# Nanobody mutations against a Flavobacterium 3-methyl-2-oxobutanoate hydroxymethyltransferase

Target sequence, possibly a single domain of the protein: MKKLFFVFFLVTNVIRAQEIEPKNVIENFFNGFHKKDTLALRATTHKDIVMQSVAKTKEGNKVTTESFSNFLKSIKSLPENLVFEERILDYKVQSDGLLAHVWTPYEFYVNGNLSHKGTNSFTLVKEKEQWVIIHIIDTRMR

Starting nanobody, numbered sequentially rather than by an antibody scheme: DVQLQASGGGSVQAGGSLRLSCVASQNIDSSVFLGWYRQVPGSQRERVALIAGTSIYYAGSVEGRFTISRDNAKNSIYLQMNNLKPEDSAVYYCRAMFGFDYWGQGTQVTVSS

Predicted complex (target, then binder):
């Protein structure tokens, strides 16, 4: 009886204290994105986050960089009743416990209609026992 | 970089019409959001019209008078403004999102009583 009680207590505490994994941080990022919740978005990211995008142009592939604060401003400027969804098709995760990478092929929907497809590459670091996103780069494809 | 060149502003009497044009330096076929915004001095930019996928949004103050459109072959976004009022006077900015958010430099619209 006492042995089973101690084992149950340890298992219960471990489950309750489980830290948020890299995948869960990315899920929280997209939940904040879809809700246009800029505080939730900031909570998943490092203060020095770098955001980039790769676009195909007539002159080749072009990389652009935008500040995270401008990204948040753009989200806030959209109509409140505009619904968009970045539908994540897969999460491919690699981690060594300090650094993590998450590869997410996606489809992007606007008011229920497919707009485009692509892939996100997320780099996360563990800072103060919490995973935070420090780099995002995406692609857009038809 | 993506560049947006806005034009077509000017002065017009109340009740008149203007057509704003915005030419993008890139193909706009894959643009998710295309829009027109306006700003008067001392105020924040406000959304006038937005194309979001197949949906179109208008500010209540311009609905029925303004029409946003796109011409992908010309990489252009338009704002047809009819029955203009003095309160429509502002700098008008075009916006396009090709991944990240891009803004034109603006074109002045002035409507006289």
């Amino acid at each position: 009886m006492k042995k089973l009680f101690f084992v149950f207590f340890l298992v219960t505490n471990v489950i309750r204290a489980q830290e948020i994994e890299p995948k869960n941080v990315i899920e929280n990022f997209f939940n904040g994105f879809h809700k246009k919740d800029t505080l939730a978005l900031r909570a998943t990211t490092h203060k020095d986050i770098v955001m980039q995008s790769v676009a195909k142009t007539k002159e080749g592939n072009k990389v652009t960089t935008e500040s995270f604060s401008n990204f948040l401003k753009s989200i806030k400027s959209l109509p409140e009743n505009l619904v968009f969804e970045e539908r994540i098709l897969d999460y491919k995760v690699q981690s060594d416990g300090l650094l993590a990478h998450v590869w997410t092929p996606y489809e992007f929907y606007v008011n229920g209609n497919l707009s485009h497809k692509g892939t996100n590459s997320f780099t996360l670091v563990k800072e103060k026992e919490q995973w935070v996103i420090i780099h995002i780069i995406d692609t857009r494809m038809r | 970089d993506v560049q947006l060149q806005a034009s077509g502003g000017g002065s017009v009497q109340a009740g008149g019409s203007l057509r704003l044009s915005c030419v993008a330096s890139q193909n706009i076929d894959s643009s998710v959001f295309l829009g027109w915004y306006r700003q008067v001095p001392g105020s924040q930019r406000e959304r006038v019209a937005l194309i979001a996928g197949t949906s179109i949004y208008y500010a209540g103050s311009v609905e029925g008078r303004f029409t946003i459109s796109r011409d992908n072959a010309k990489n252009s976004i338009y704002l047809q403004m009819n029955n203009l009022k003095p309160e429509d006077s502002a700098v008008y900015y075009c916006r396009a999102m090709f991944g990240f958010d891009y803004w034109g430099q603006g074109t002045q619209v002035t409507v006289s009583s």

The site on this hydroxymethyltransferase combines a hydrophobic patch (L78, P79, L82, F108) with polar edges. Binder V32, F33, L50, A52 and Y57 cover the patch, while CDR2 hydrogen-bonds to target N111 and N113. CDR1 reaches target R142, and CDR3 meets both the target helix carrying S74 and S77 and the strands around S53 and T64.

All structures and binding outcomes here are computational predictions, and none comes from an assay.

## G53→R and S55→F

In CDR2, G53 grazes target V110 and S55 hydrogen-bonds to target N111. With both enlarged, the design underperforms the starting nanobody in silico by a wide margin. No reliable pose emerges. The bulky side chains may crowd the loop, or the loop may need glycine's flexibility.

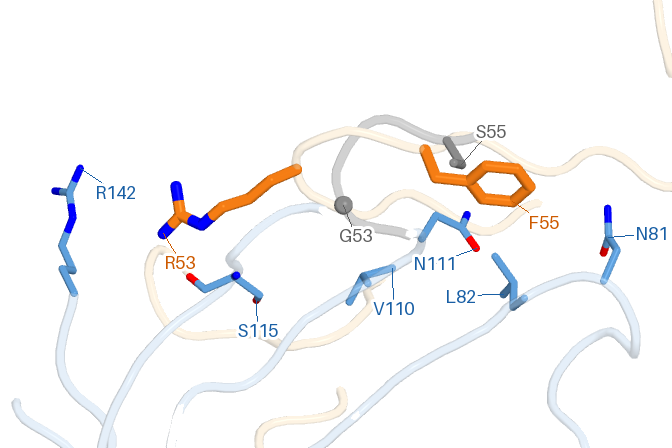
G53→R and S55→F near target V110 and N111, with old side chains gray, new ones orange and target residues blue. Here and below, any dashes link polar atoms that lie close in one sampled model; the text counts only contacts that most of the models share.

## D29→E and Y57→L

D29 in CDR1 makes a backbone hydrogen bond to target R142, while Y57 in CDR2 rests on target P79 and L82 and hydrogen-bonds to N111. The pair underperforms the current lead, still the starting sequence, in silico. Its placement is uncertain, but leucine cannot supply tyrosine's hydrogen bond, a plausible cost.

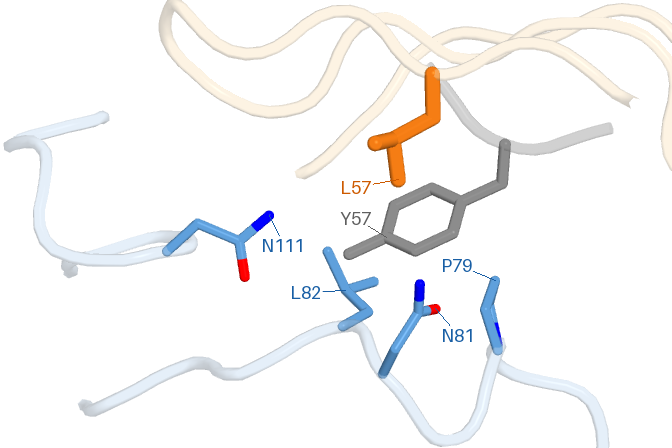
Y57→L beside target P79, L82 and N111.

## F33→P and S55→R

Binder F33 in CDR1 lies against target L78 and L82, and S55 bonds to target N111. In silico, this design falls far short of the current lead. It has no dependable pose. Proline removes an aromatic ring and constrains the backbone, and arginine may be too long for serine's place, so either could be responsible.

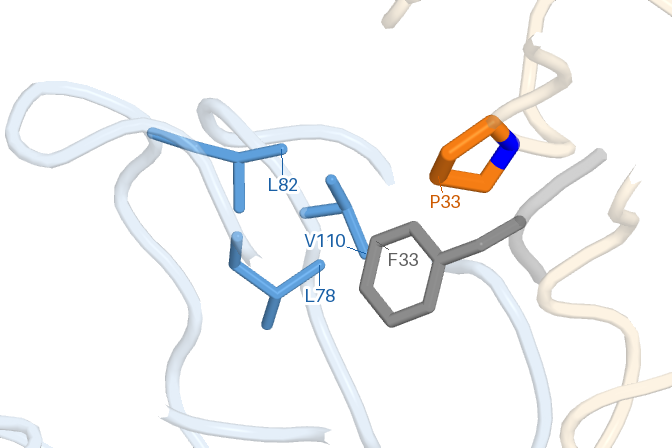
F33→P with target L78, L82 and V110.

## F33→T and Y57→V

These mutations replace two binder rings that together cover target L78, P79 and L82. The result greatly underperforms the current lead in silico. No convincing complex is predicted, perhaps because two short, branched side chains leave too much of the patch uncovered.

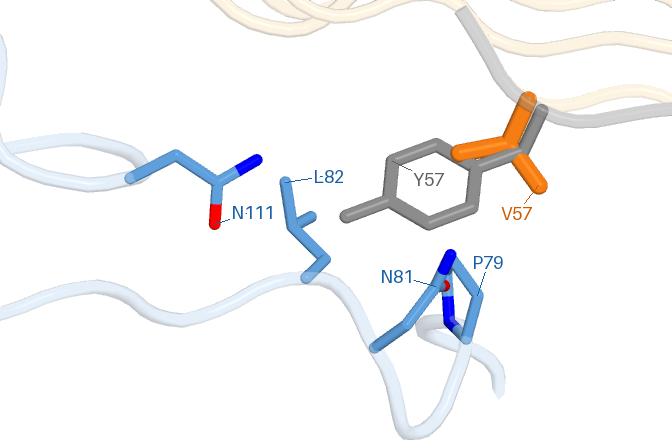
Y57→V with target P79, L82 and N111.

## S55→H and M97→S

Binder S55 bonds to target N111, and M97 in CDR3 only brushes target S74. Changing both makes a design that heavily underperforms the current lead in silico. Without a trustworthy pose, crowding by histidine and the loss of methionine's nonpolar bulk remain only possibilities.

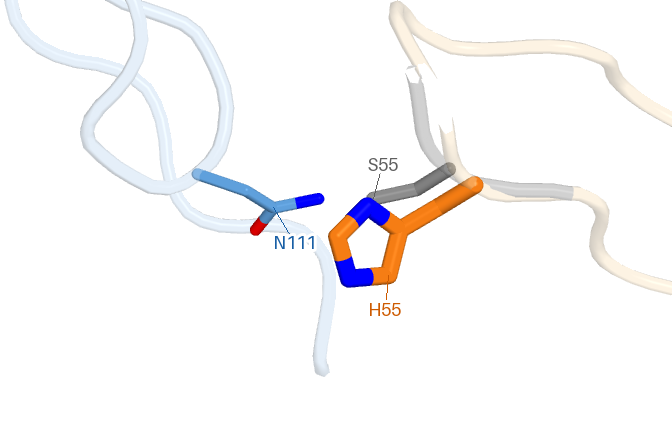
S55→H next to target N111.

## D101→L

D101 in CDR3 hydrogen-bonds to target S74. With leucine there, the design outperforms the starting nanobody in silico and becomes the current lead.

L101 makes no lasting contact with the target. The gains lie elsewhere: binder F33 adds packing against target F84 and F108, and framework Y37 bonds to target S77. The benefit therefore seems indirect, perhaps because removing the aspartate lets the binder settle differently on the patch.

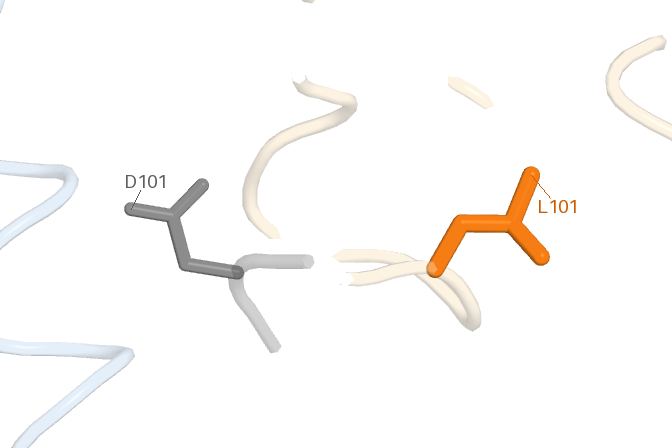
D101→L, with the old binder laid onto the new pose and no target residue close enough to draw.

## V32→H and Y57→N

V32 in CDR1 touches target F108, and binder Y57 spans target P79, L82 and N111. This combination underperforms the current lead in silico.

H32 merely skims target R140, and N57 keeps only target P79. CDR1 also trades contacts: S30 and S31 pick up target S115, H116 and R140, while D29 loses its bond to target R142. The new contacts apparently do not repay the lost hydrophobic packing.

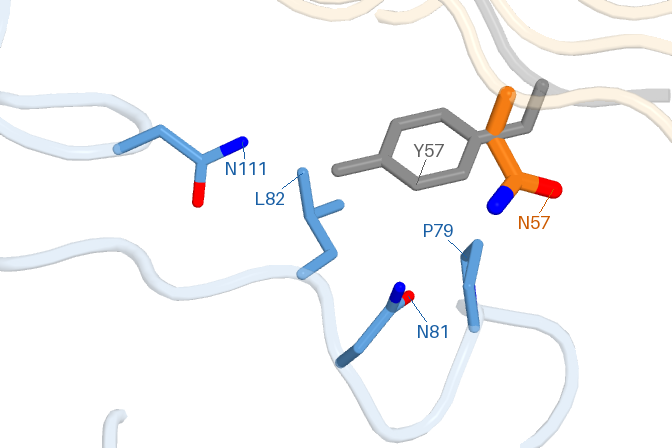
Y57→N alongside target P79, L82 and N111.

## T54→H and S55→D

In the current lead, CDR2 residue T54 lightly touches target N113, and S55 bonds to target N111. The mutated design performs about the same in silico and is not carried forward.

H54 stays marginal and D55 preserves the N111 bond, suggesting that a small hydrogen-bonding residue can stand in for serine. Binder D29, F33 and R95 lose contacts with target R142, F84 and S74, respectively, at no evident net cost.

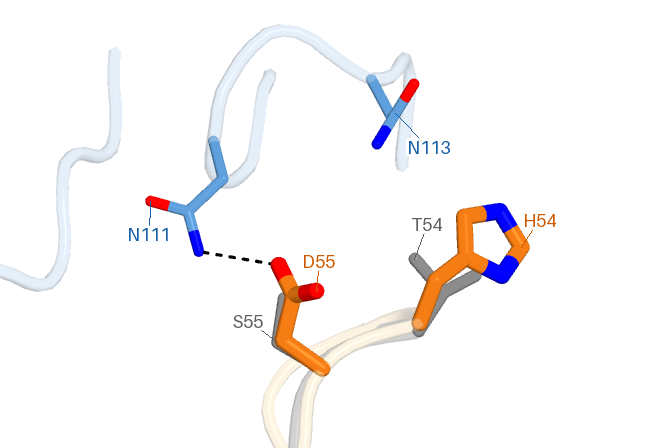
T54→H and S55→D with target N111 and N113.

## Q26→E and Y57→E

Q26 in CDR1 scarcely reaches target T64, whereas binder Y57 engages target P79, L82 and N111. With glutamate at both positions, the design underperforms the current lead in silico.

E26 forms a salt bridge with target K62 and binder S31 meets target H116, but E57 retains only target P79. Binder D29, V32 and F33 also let go of target R142, F108 and F84, respectively. A carboxylate probably suits the nonpolar surface less well than tyrosine's ring.

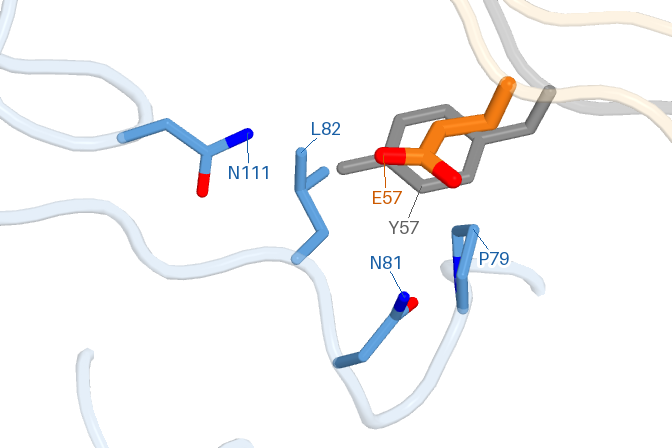
Y57→E near target P79, L82 and N111.

## S55→N and R95→L

Binder S55 bonds to target N111. R95 in CDR3 lies along the target helix, hydrogen-bonding to S74 and the backbone of N70. In silico, the design underperforms the current lead severely, and no reliable pose results. Since the similarly sized aspartate is tolerated at 55, losing arginine's hydrogen bonds is the likelier cause, though it is not tested alone.

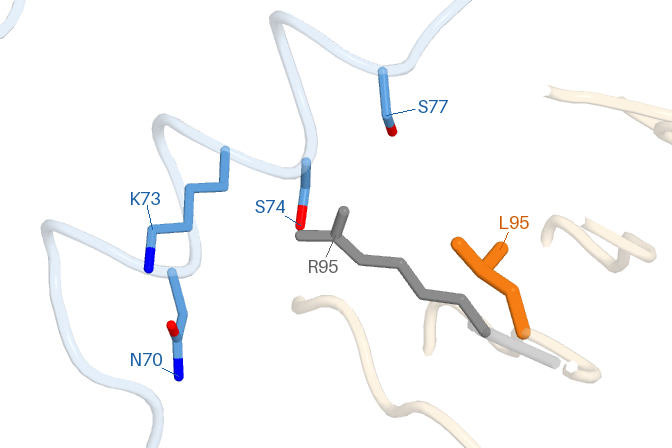
R95→L with target N70, K73, S74 and S77.

## S30→F and S31→V

In CDR1, S30 grazes target R140 and R142, and S31 has no consistent partner. The design outperforms the current lead in silico, so both mutations join D101→L.

F30 nestles against target H116, R140, M141 and R142 and makes a backbone hydrogen bond to R140. V31 has no stable target contact, and binder R95 loses its packing on target S74. The ring plausibly exploits the nonpolar stretches of these long side chains, although valine could contribute by shaping the loop.

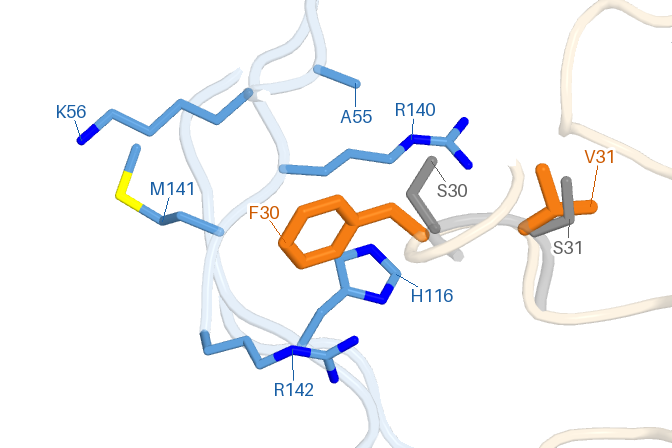
S30→F and S31→V with target H116, R140, M141 and R142.

## N27→A and F30→L

N27 in CDR1 rests on target T57, and binder F30 contacts target H116 and R140 through R142. This design is roughly level with the current lead in silico, and the lead stays unchanged.

A27 just brushes target K56. L30 keeps the backbone bond and packing at target R140 and still touches M141, while binder T54 loses its bond to target N113. A smaller hydrophobic residue thus appears adequate at 30.

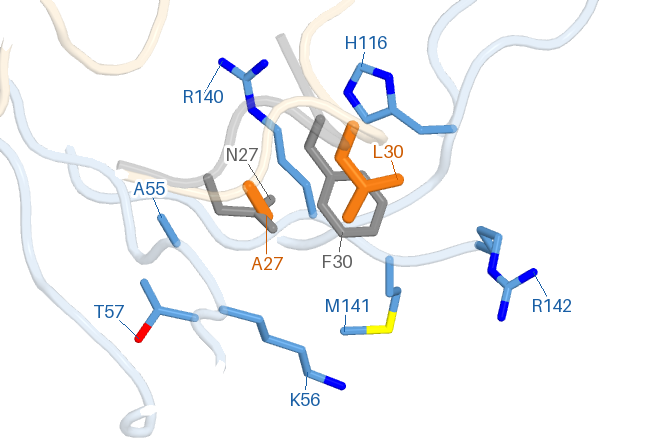
N27→A and F30→L near target K56, T57, R140 and M141.

## T54→E

Binder T54 hydrogen-bonds to target N113 in the current lead. Glutamate makes no appreciable difference in silico and is not kept. E54 maintains the bond and adds packing against N113, suggesting a position that accepts varied polar side chains.

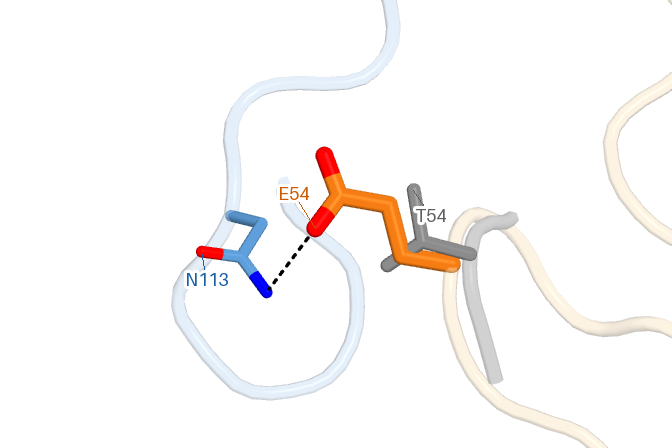
T54→E beside target N113.

## F33→Q and G99→S

Binder F33 now contacts target L78, L82, F84, F108 and V110, while G99 in CDR3 skims target T64 and R140. By a large margin, the design underperforms the current lead in silico. Its pose is unresolved. Burying a polar amide in the patch is probably costly, and serine may also restrict the CDR3 backbone.

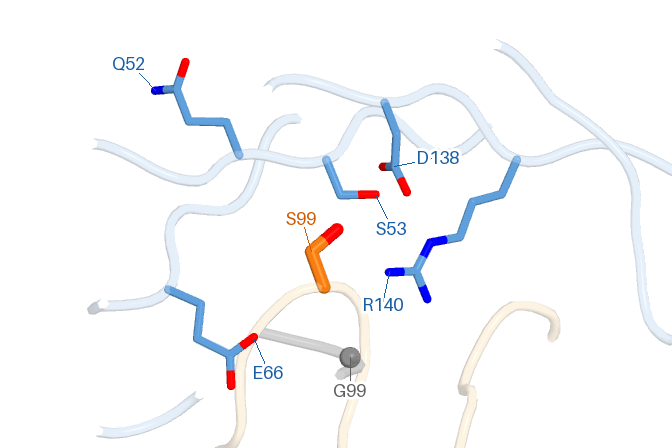
G99→S, with the variant laid onto the earlier design's pose, near target S53, E66 and R140.

## F33→P and F100→L

Binder F33 sits in the hydrophobic patch, and F100 in CDR3 leans on target T64. Replacing both rings gives a design that greatly underperforms the current lead in silico.

The binder shifts, leaving P33 on target L82 and V110 and L100 on target A55. Binder V31 gains target N113 and S115, and M97 gains target L78, but F30 loses target H116 and R140. Reduced coverage of the patch is a likely factor, consistent with the other replacements at 33.

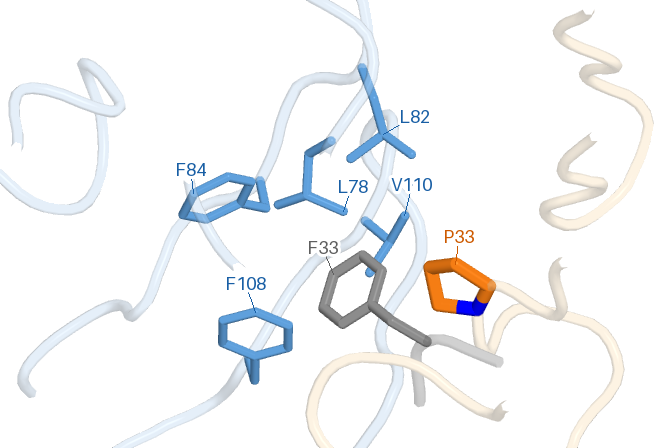
F33→P among target L78, L82, F84, F108 and V110.

## F30→E and Y57→K

Binder F30 lies against target H116 and R140 through R142, and Y57 against target P79, L82 and N111. In silico, the charged pair sharply underperforms the current lead. No credible pose is found. Although glutamate might seem to complement the target's arginines, both positions probably depend more on nonpolar packing.

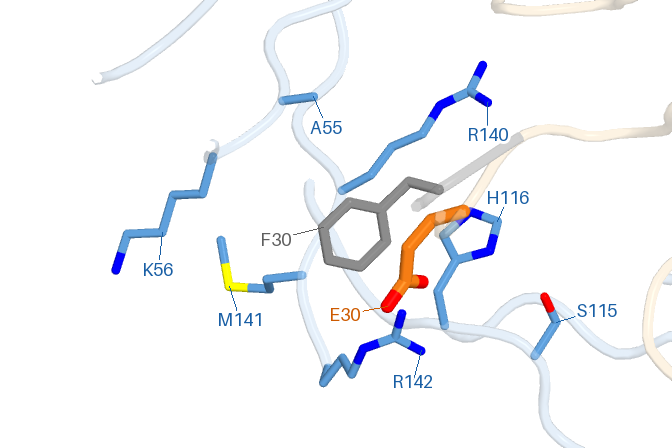
F30→E, with the variant laid onto the earlier design's pose, near target H116, R140, M141 and R142.

## M97→F and L101→D

In CDR3, M97 rests on target S74, while L101, which reverts here to the starting aspartate, has no steady partner. The design outperforms the current lead in silico and replaces it.

F97 reaches both target S74 and L78, and binder F98 gains packing on target F108. Binder F30, V32 and F33 give up target H116, S115 and F84, respectively. D101 lies near target E66, a potentially repulsive pairing. Since leucine earlier outperforms aspartate at 101, the new ring is the likelier source of the gain, but no design isolates it.

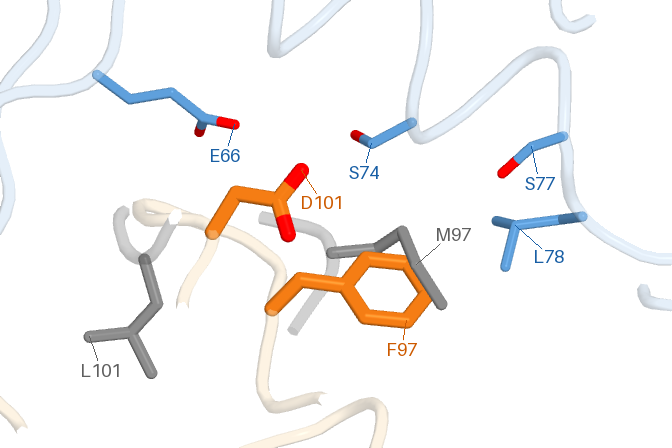
M97→F and L101→D with target E66, S74, S77 and L78.

## The resulting design

The best design overall carries S30→F, S31→V and M97→F. It far outperforms the starting nanobody in silico, and its interface is predicted with confidence.

Its sequence: DVQLQASGGGSVQAGGSLRLSCVASQNIDFVVFLGWYRQVPGSQRERVALIAGTSIYYAGSVEGRFTISRDNAKNSIYLQMNNLKPEDSAVYYCRAFFGFDYWGQGTQVTVSS

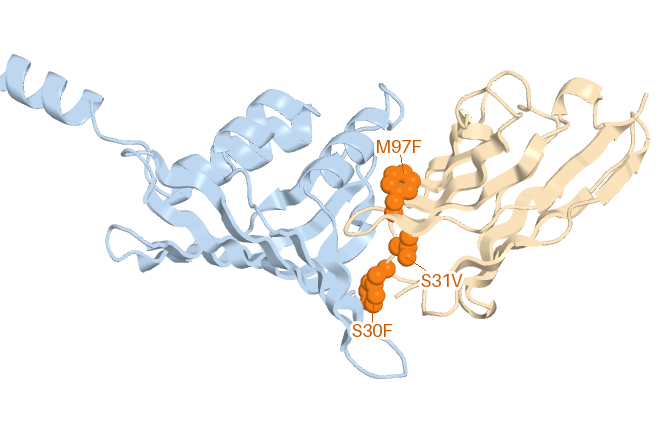
The whole final complex, with the target pale blue, the binder pale orange and side chains that differ from the start as orange spheres.

## What this target wants from a binder

The predictions favor aromatic coverage of the target's hydrophobic patch. Binder F33 covers target L78 and L82, and binder Y57 combines packing on target P79 and L82 with a bond to N111. Every design replacing either underperforms, though always alongside a second mutation. Binder F97 extends the coverage, and binder F98 meets F108 and the target's own F33. At binder position 30, phenylalanine or leucine suits the surface around target R140 and M141.

At the polar edge, the predictions favor a small hydrogen-bonding residue at binder 55, serine or aspartate, facing target N111, while position 54 is more permissive. Framework R47 bonds to target S77, and binder G99 and F100 make backbone hydrogen bonds to target E66. Binder R95 appears worth keeping, although the final contacts do not explain why.

The predictions argue against small or charged replacements for the rings at binder 33 and 57, and against bulky residues at 55. In these models, a new salt bridge or hydrogen bond at the rim does not make up for lost packing at the center.